Our target was the catalytic core of an N-acyl amino acid synthase of the FeeM type, from Bacillaceae. The site on it was a broad, largely helical surface, with strands and loops alongside, where hydrophobic patches lay among charged side chains.

The target sequence: MLEVKILETEEEKNELYSMRYKIFVDQEKSVPAENYKDGLLKDQSDEHAYQIGCYEGHLLVGFMTLIVKQEDELLEVEKTHNLAPKEGENCAEVMRLVVLDTPFTSTISMKGKVMNLLFDKVKDIIISEKITHLLLQSREKSKKIYEKIGFSQIGDFKLYRGKSYQCPMKLDVMKVSEKVVNVSEYI

The starting design, an 86-residue minibinder: DDEDLEKLEELLEQLADAAGKDNPEKFEKLFDEFLDALEKSDNKDINFDFYDADADEKSEAGKLFLKAIIINIQMSLKIIAKKLKQ

Computed backbone of the complex, before any changes:
């Protein structure tokens, strides 16, 4: 049985940081290793983050991070792209979505169920924190997907952590547009 | 198989319609049906990576799945927007 929760204990969070290291440092090599010698991909911005984990029993099968903007700290996307907060916006950054490849998540259908639970929890947090704007960083290949969701590019591509070019993207939650994917677009 | 793809395409169209009519209860049922149909399709496209998706390289079932995920997120954003207006 799948369960999704906001991680509260250091033990739970360290498991998430350890799996982040395996995925982003070891496997994808999209984050350099030299600042994470303890094998935990944990940054300053994680101090005020919602760490969201999905479990099959006691097995972590997926996770993601939502960072609510704090008055005295910049989000990762803000630091990277020299963005300033805007008056009247309550922003959060979405990052580090992973659905792990486990015996339970061996099919795209099961990965979809995990993603849906993670997204449902993020929805609850957005409502409770009254988040008005979402931010993320996107590579060129992913940009069209985020645009279809409702994000807009708000800055140029810049080299992120020496590993990949990414651009900042922003979504205004209250200006959600009604979009319907047309099945006839398959040819 | 072609029957499996036709079923997925039919469900995707119904998902888009439910989202357009802002019917979250019907949408949730259809999304569960879509995932069940996807599992029955005997799809070997198991390494989906949302943050690194390249739609041109996905199987047909994988492309339909990505579209369903996008619609699901859009539906969630509509629900959030309604709650924030209250």
């Amino acid at each position: 049985m799948l369960e999704v929760k906001i991680l509260e204990t250091e033990e739970e969070k360290n498991e998430l940081y350890s799996m982040r290291y395996k995925i982003f440092v070891d496997q994808e090599k999209s984050v350099p290793a030299e600042n994470y010698k303890d094998g935990l991909l944990k940054d300053q911005s994680d101090e005020h983050a919602y760490q969201i984990g999905c479990y099959e029993g006691h097995l972590l099968v997926g996770f993601m991070t939502l960072i609510v903007k704090q008055e005295d700290e910049l989000l990762e996307v803000e630091k990277t792209h020299n963005l300033a907060p805007k008056e009247g916006e309550n922003c959060a950054e979405v990052m580090r979505l992973v659905v792990l490849d486990t015996p339970f998540t061996s099919t795209i259908s099961m990965k979809g169920k995990v993603m849906n639970l993670l997204f449902d929890k993020v929805k609850d947090i957005i409502i409770s924190e009254k988040i008005t704007h979402l931010l993320l960083q996107s590579r060129e290949k992913s940009k069209k997907i985020y645009e279809k969701i409702g994000f807009s590019q708000i800055g140029d591509f810049k080299l992120y952590r020496g590993k990949s070019y990414q651009c900042p993207m922003k979504l205004d939650v209250m200006k959600v547009s009604e979009k319907v994917v047309n099945v006839s677009e398959y040819i | 198989d072609d029957e499996d793809l036709e079923k997925l395409e039919e469900l995707l169209e119904q998902l888009a319609d439910a989202a357009g009519k802002d019917n979250p209860e019907k949408f949730e049922k259809l999304f569960d049906e879509f995932l069940d149909a996807l599992e029955k399709s005997d799809n070997k496209d198991i390494n989906f990576d949302f943050y690194d998706a390249d739609a041109d390289e996905k199987s047909e079932a994988g492309k339909l799945f990505l579209k369903a995920i996008i619609i699901n997120i859009q539906m969630s954003l509509k629900i959030i927007a309604k709650k924030l207006k209250q």

No affinity was measured for any of these designs, and every structure and outcome here was a prediction.

In the starting model, the binder's second helix lay against target residues Ile108 to Asn116, and a binder loop reached toward the target's Glu28 and Arg139. The third helix ran past the target's Ile145, Phe119 and Ile149 and ended near Met174. Each candidate was made from the best design so far, which we'll call the parent, and compared with it. Mutations always refer to the binder.

## Candidate 1: Ile73Phe

We began with Ile73Phe, in the third helix, and it scored below the parent. Isoleucine had rested against the target's Phe119 and Ile149, and phenylalanine found the same partners. Elsewhere, binder Phe48 and Phe65 lost touch with target Met115, while Ile69 picked it up. The ring kept the site hydrophobic, but its bulk may have disturbed the neighbouring packing.

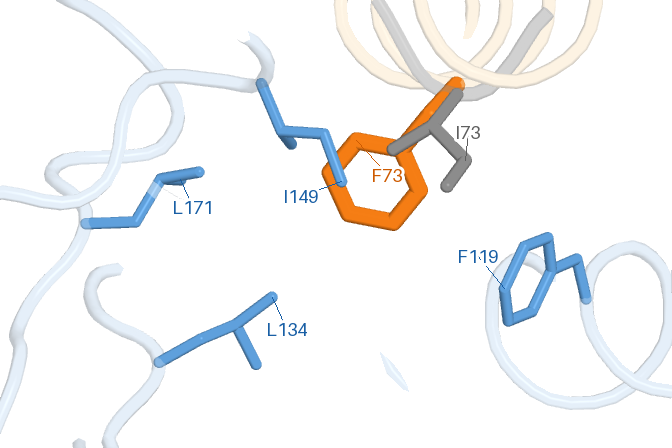
Ile73Phe beside target Phe119, Leu134, Ile149 and Leu171, with the old side chain in gray, the new one in orange and target residues in blue. Throughout, dashed lines are the polar contacts of just the one model drawn; the text follows the consensus of the predictions, so the two can differ.

## Candidate 2: Glu9Ile and Ile73Gln

Glu9Ile with Ile73Gln was expected to hurt badly. In the first helix, position 9 went from having no steady partner to touching the target's Ile187. Gln73 stayed against Phe119 and Ile149, placing a polar amide among greasy side chains. That seemed the likelier cost, although the two mutations were never separated.

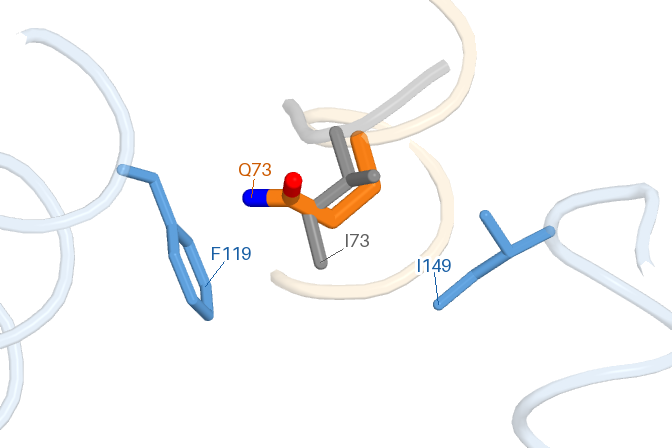
Ile73Gln with target Phe119 and Ile149.

## Candidate 3: Asp52Glu

Asp52Glu, in the loop, scored about level with the parent, and was not kept. Like aspartate, glutamate formed a salt bridge with the target's Arg139. The longer side chain also brought its negative charge near target Glu28, while binder Glu39 gained a hydrogen bond to Thr107. Either acid, apparently, could serve here.

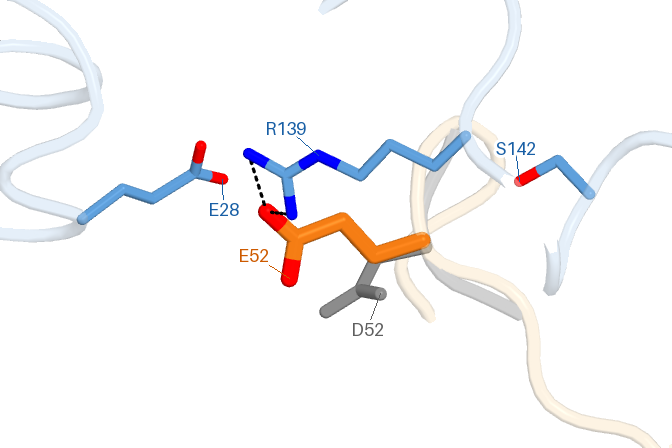
Asp52Glu among target Glu28, Arg139 and Ser142.

## Candidate 4: Ala81Val

With Ala81Val, near the end of the third helix, the design scored below its parent. Alanine had touched the target's Met174, and valine added Val173 and Ser177. But the binder's neighbouring Ile80 lost Val173, and Phe50 changed partners in the loop. A larger side chain may have kept the helix from settling against the target.

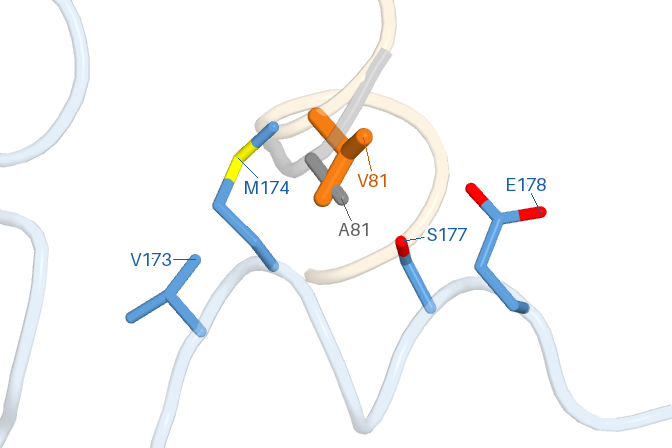
Ala81Val near target Val173, Met174, Ser177 and Glu178.

## Candidate 5: Ala81Ile

Ala81Ile was also expected to hurt. Isoleucine reached beyond the target's Met174 to Val173 and Ser177, just as valine had, this time with no contacts changing elsewhere. So touching more of the target was no guarantee of a better prediction. Crowding was one possible reason, and the weaker helix preference of these branched residues was another.

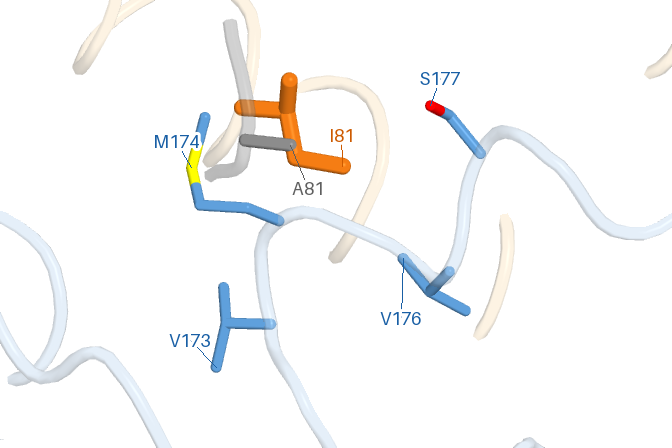
Ala81Ile alongside target Val173, Met174, Val176 and Ser177.

## Candidate 6: Ile46Gly

Ile46Gly, in the loop, scored above the parent. Both isoleucine and glycine only grazed the target's Ile108, so the contact changes lay elsewhere. Binder Tyr51 settled against target Leu97 and hydrogen-bonded to its backbone, and Glu39 bonded to Thr107. Binder Asp49 no longer sat close to the like charge of Glu28, though Phe48 lost Met115 and Phe50 lost Leu97.

Why might removing a side chain help? Glycine allows backbone angles that isoleucine cannot easily adopt, which may have let the loop fit better. This candidate became the parent.

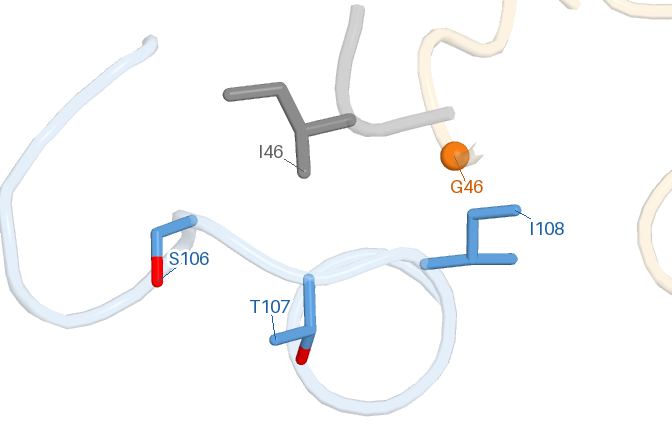
Ile46Gly next to target Ser106, Thr107 and Ile108.

## Candidate 7: Leu84Tyr

Leu84Tyr, at the tip of the third helix, made little predicted difference. Tyrosine kept leucine's contacts with the target's Lys130 and Met174, added Ile131, and hydrogen-bonded to the backbones of Ile126 and Ile131. Those bonds may simply have replaced bonds to water. The parent kept its leucine.

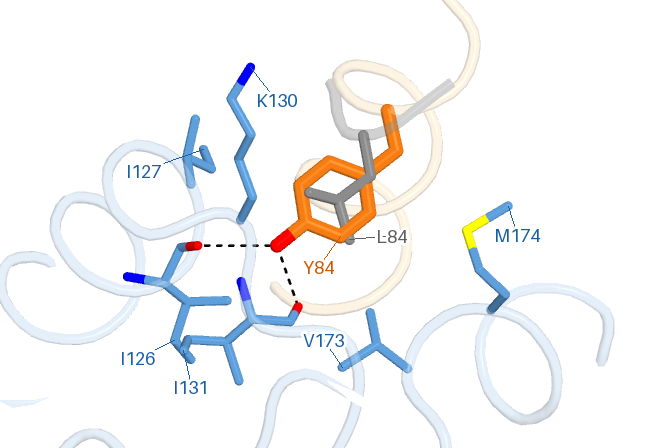
Leu84Tyr with target Ile126, Ile127, Lys130, Ile131, Val173 and Met174.

## Candidate 8: Ala81Met

Ala81Met scored below the parent. Methionine touched only the target's Met174, as alanine had. Farther away, binder Asp45 and Gly46 gained contacts with Ile108 and Lys111 respectively, while Glu39 lost its bond to Thr107. Methionine is unbranched and comfortable in helices, so branching could not account for all the results at position 81. What the three replacements shared was greater size, suggesting limited room.

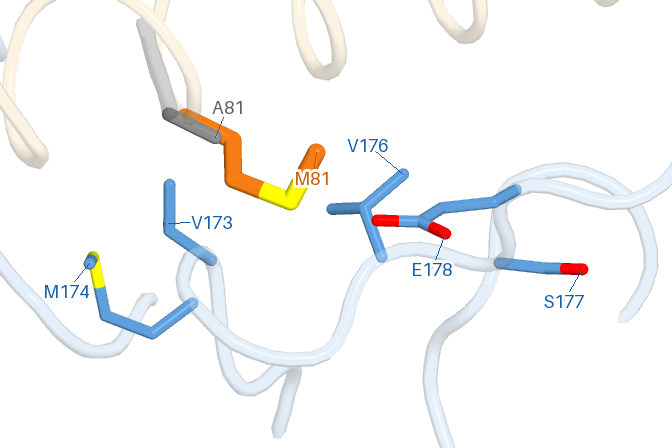
Ala81Met beside target Val173, Met174, Val176, Ser177 and Glu178.

## Candidate 9: Leu66Met and Gln74Ala

Two third-helix mutations, Leu66Met and Gln74Ala, together scored far below the parent. Methionine preserved leucine's contact with the target's Ile145. Gln74, however, had hydrogen-bonded to Tyr186 and the backbone of Lys148 while resting on Val181, and alanine merely touched Val180. Losing an amide that tied together two parts of the target was a plausible cost, but the methionine could have contributed too.

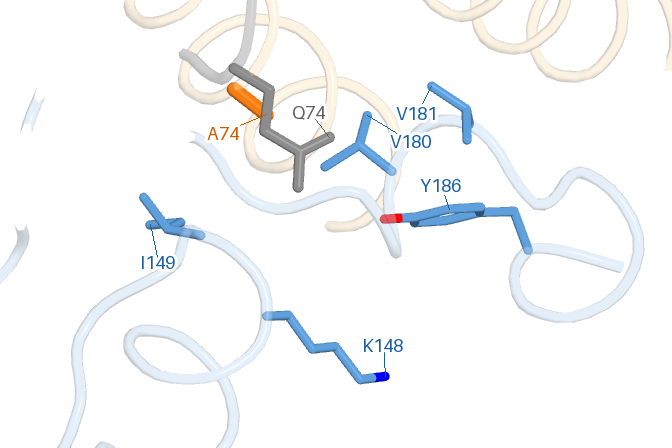
Gln74Ala with target Lys148, Ile149, Val180, Val181 and Tyr186.

## Candidate 10: Phe65Asp

Phe65Asp, in the third helix, was expected to hurt severely. The phenylalanine ring had lain over the target's Ile108 and Gly112, where glycine's lack of a side chain leaves space for a large neighbour. With aspartate, the complex could not be modelled reliably, so we had no new contacts to trust. Presumably a small, charged group was a poor substitute on this nonpolar patch.

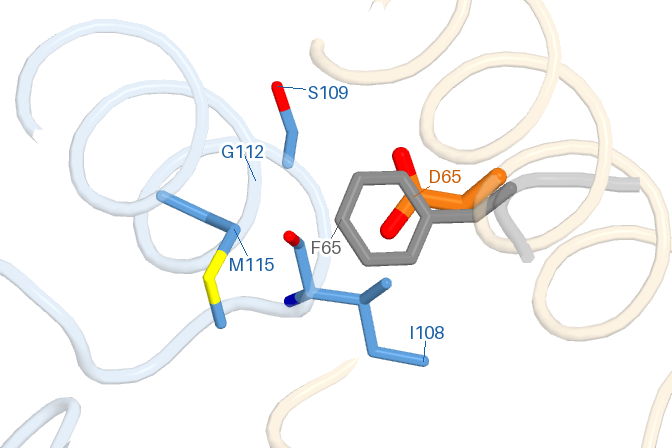
Phe65Asp with target Ile108, Ser109, Gly112 and Met115.

## Candidate 11: Leu38Ile and Gly62Trp

Combining Leu38Ile in the second helix with Gly62Trp in the third gave a design that scored well below the parent, by a large margin. Ile38 kept leucine's contacts with the target's Ile108 and Ser109, and tryptophan pressed against Ile108, which glycine had scarcely reached. Meanwhile, binder Glu39 and Tyr51 lost their hydrogen bonds to Thr107 and Leu97, and Asp49 returned toward Glu28. The big ring may have displaced the loop, though neither mutation was tested alone.

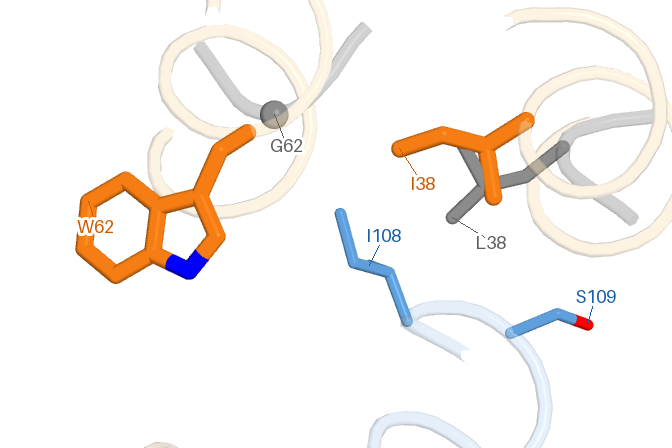
Leu38Ile and Gly62Trp around target Ile108 and Ser109.

## Candidate 12: Lys85Val

Near the binder's C-terminus, Lys85Val was expected to hurt. Both side chains touched the target's Met174, and the only contact lost was the distant bond between binder Glu39 and target Thr107. These contacts offered no clear explanation, although lysine generally suits an exposed helix end better than valine does.

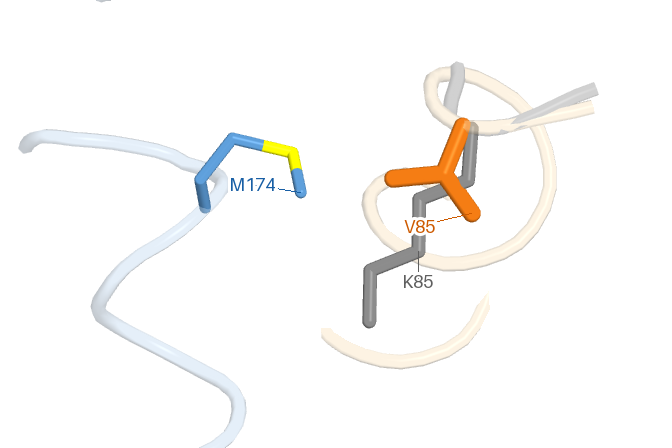
Lys85Val against target Met174.

## Candidate 13: Ala19Leu and Asp45Ser

Ala19Leu with Asp45Ser was expected to help. In the first helix, leucine touched the target's Val181, as alanine had. In the loop, Asp45 had lacked a steady partner, whereas serine made a backbone-to-backbone hydrogen bond with target Ser106 and bonded to Lys111 through both backbone and side chain.

Nearby, binder Asn43 paired with the backbone of Ile108, Gly46 bonded to Lys111, and Asn47 met Ile23. In exchange, Tyr51 lost its bond to Leu97 and Ala53 left Ile145. A small, neutral serine may have let the loop lie closer, but the credit belonged to the pair. Both mutations passed into the new parent.

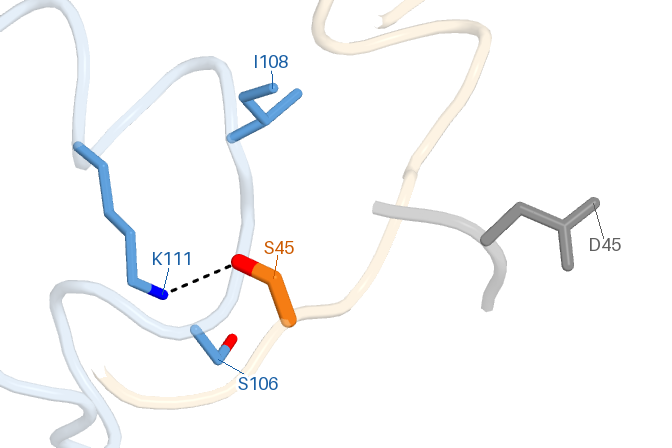
Asp45Ser with target Ser106, Ile108 and Lys111, the old binder laid onto the new pose.

## Candidate 14: Phe31Leu and Leu84Phe

The design carrying Phe31Leu and Leu84Phe scored below that parent. In the second helix, Phe31 had rested on the target's Asn116, which the smaller leucine hardly reached. Phe84 kept Lys130 and Met174 and added Ile126, Ile127 and Ile131. Since a ring at 84 had been tolerated earlier, suspicion fell on the lost bulk at 31, though this pairing could not settle it.

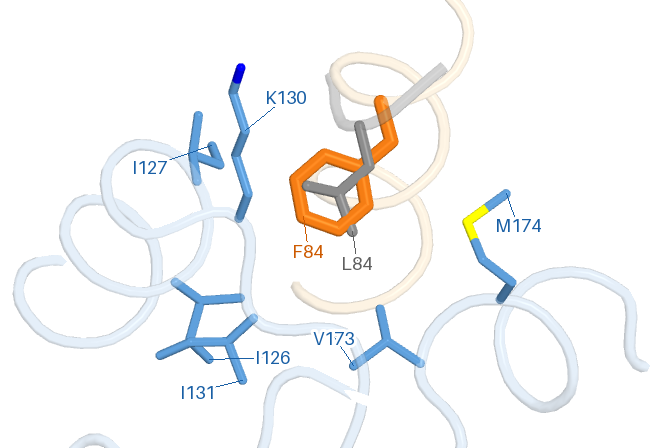
Leu84Phe among target Ile126, Ile127, Lys130, Ile131, Val173 and Met174.

## Candidate 15: Phe48Val and Asp52Gln

The loop mutations Phe48Val and Asp52Gln were expected to hurt. Phe48 had lain against the target's Lys111 and Met115 and paired its backbone with Val99, while valine just brushed Lys111. Asp52 had formed salt bridges with Arg139 and Lys141. Glutamine escaped the repulsion from Glu28 and hydrogen-bonded to it and to Arg139, but gave up the salt bridges. Either the lost ring or the lost charge could have been responsible.

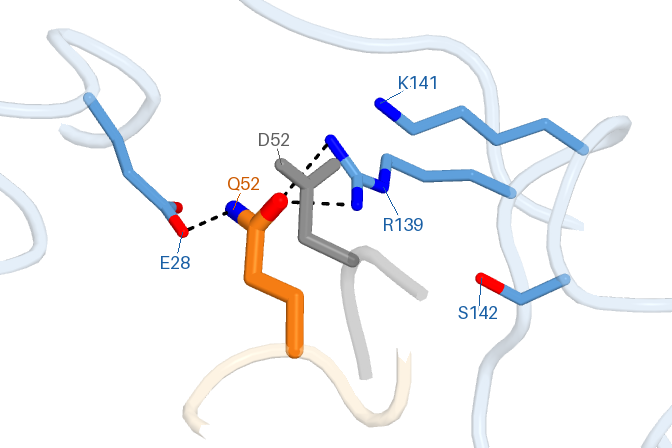
Asp52Gln with target Glu28, Arg139, Lys141 and Ser142.

## Candidate 16: Asp49Asn

Asp49Asn, also in the loop, scored about the same as the parent. Asparagine kept the contacts with the target's Phe24, Glu28 and Val98, and replaced the like-charge approach to Glu28 with a hydrogen bond. That looked like sound chemistry, but perhaps water had already softened the repulsion. The mutation was not carried forward.

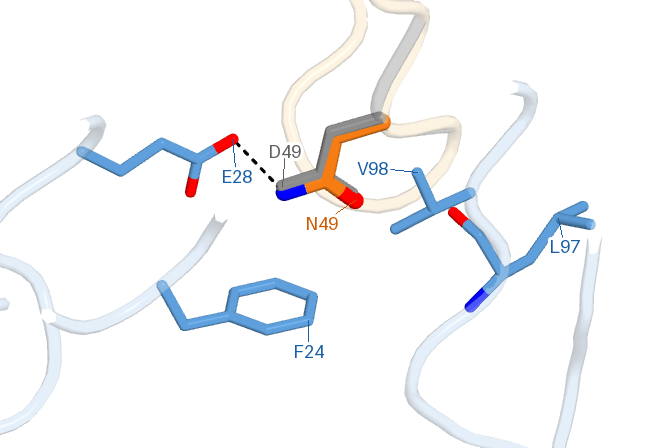
Asp49Asn beside target Phe24, Glu28, Leu97 and Val98.

## What the predictions favored

The best design overall was candidate 13, carrying Ala19Leu, Asp45Ser and Ile46Gly. It scored far above the starting design, and its interface was predicted with confidence.

Its sequence: DDEDLEKLEELLEQLADALGKDNPEKFEKLFDEFLDALEKSDNKSGNFDFYDADADEKSEAGKLFLKAIIINIQMSLKIIAKKLKQ

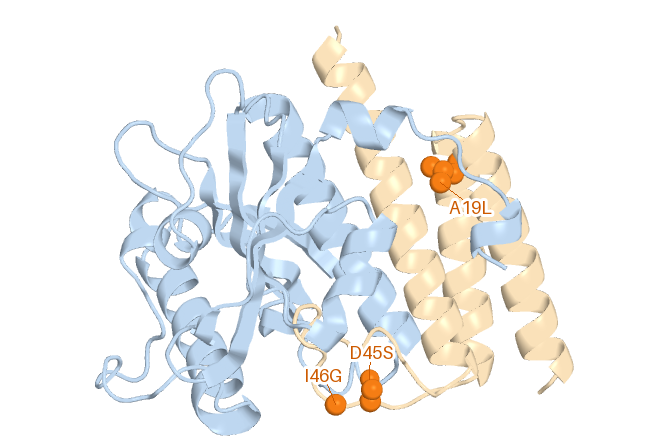
The whole final complex, with the target in pale blue, the binder in pale orange and side chains that differ from the start as orange spheres.

So what did this target want from a binder? The predictions favored a closely fitted hydrophobic core, with binder Phe65 over target Ile108, Gly112 and Met115, and Ile73 against Phe119 and Ile149. They also favored keeping the rings at binder positions 31 and 48 and the hydrogen-bonding amide at 74, although that evidence came from paired mutations.

In the loop, they favored glycine at 46 and, together with leucine at 19, serine at 45, with the backbone bonding along target Ser106 to Lys111. Either acid suited binder position 52, facing the target's Arg139, while 49 accepted aspartate or asparagine and 84 accepted leucine or tyrosine.

The things to avoid, on these predictions, were a charge at binder position 65, a ring at 73, anything larger than alanine at 81 and valine at 85, and probably also a polar group at 73 or great bulk at 62. Extra side-chain contacts alone were not enough, and both predicted gains came with a smaller side chain in the loop.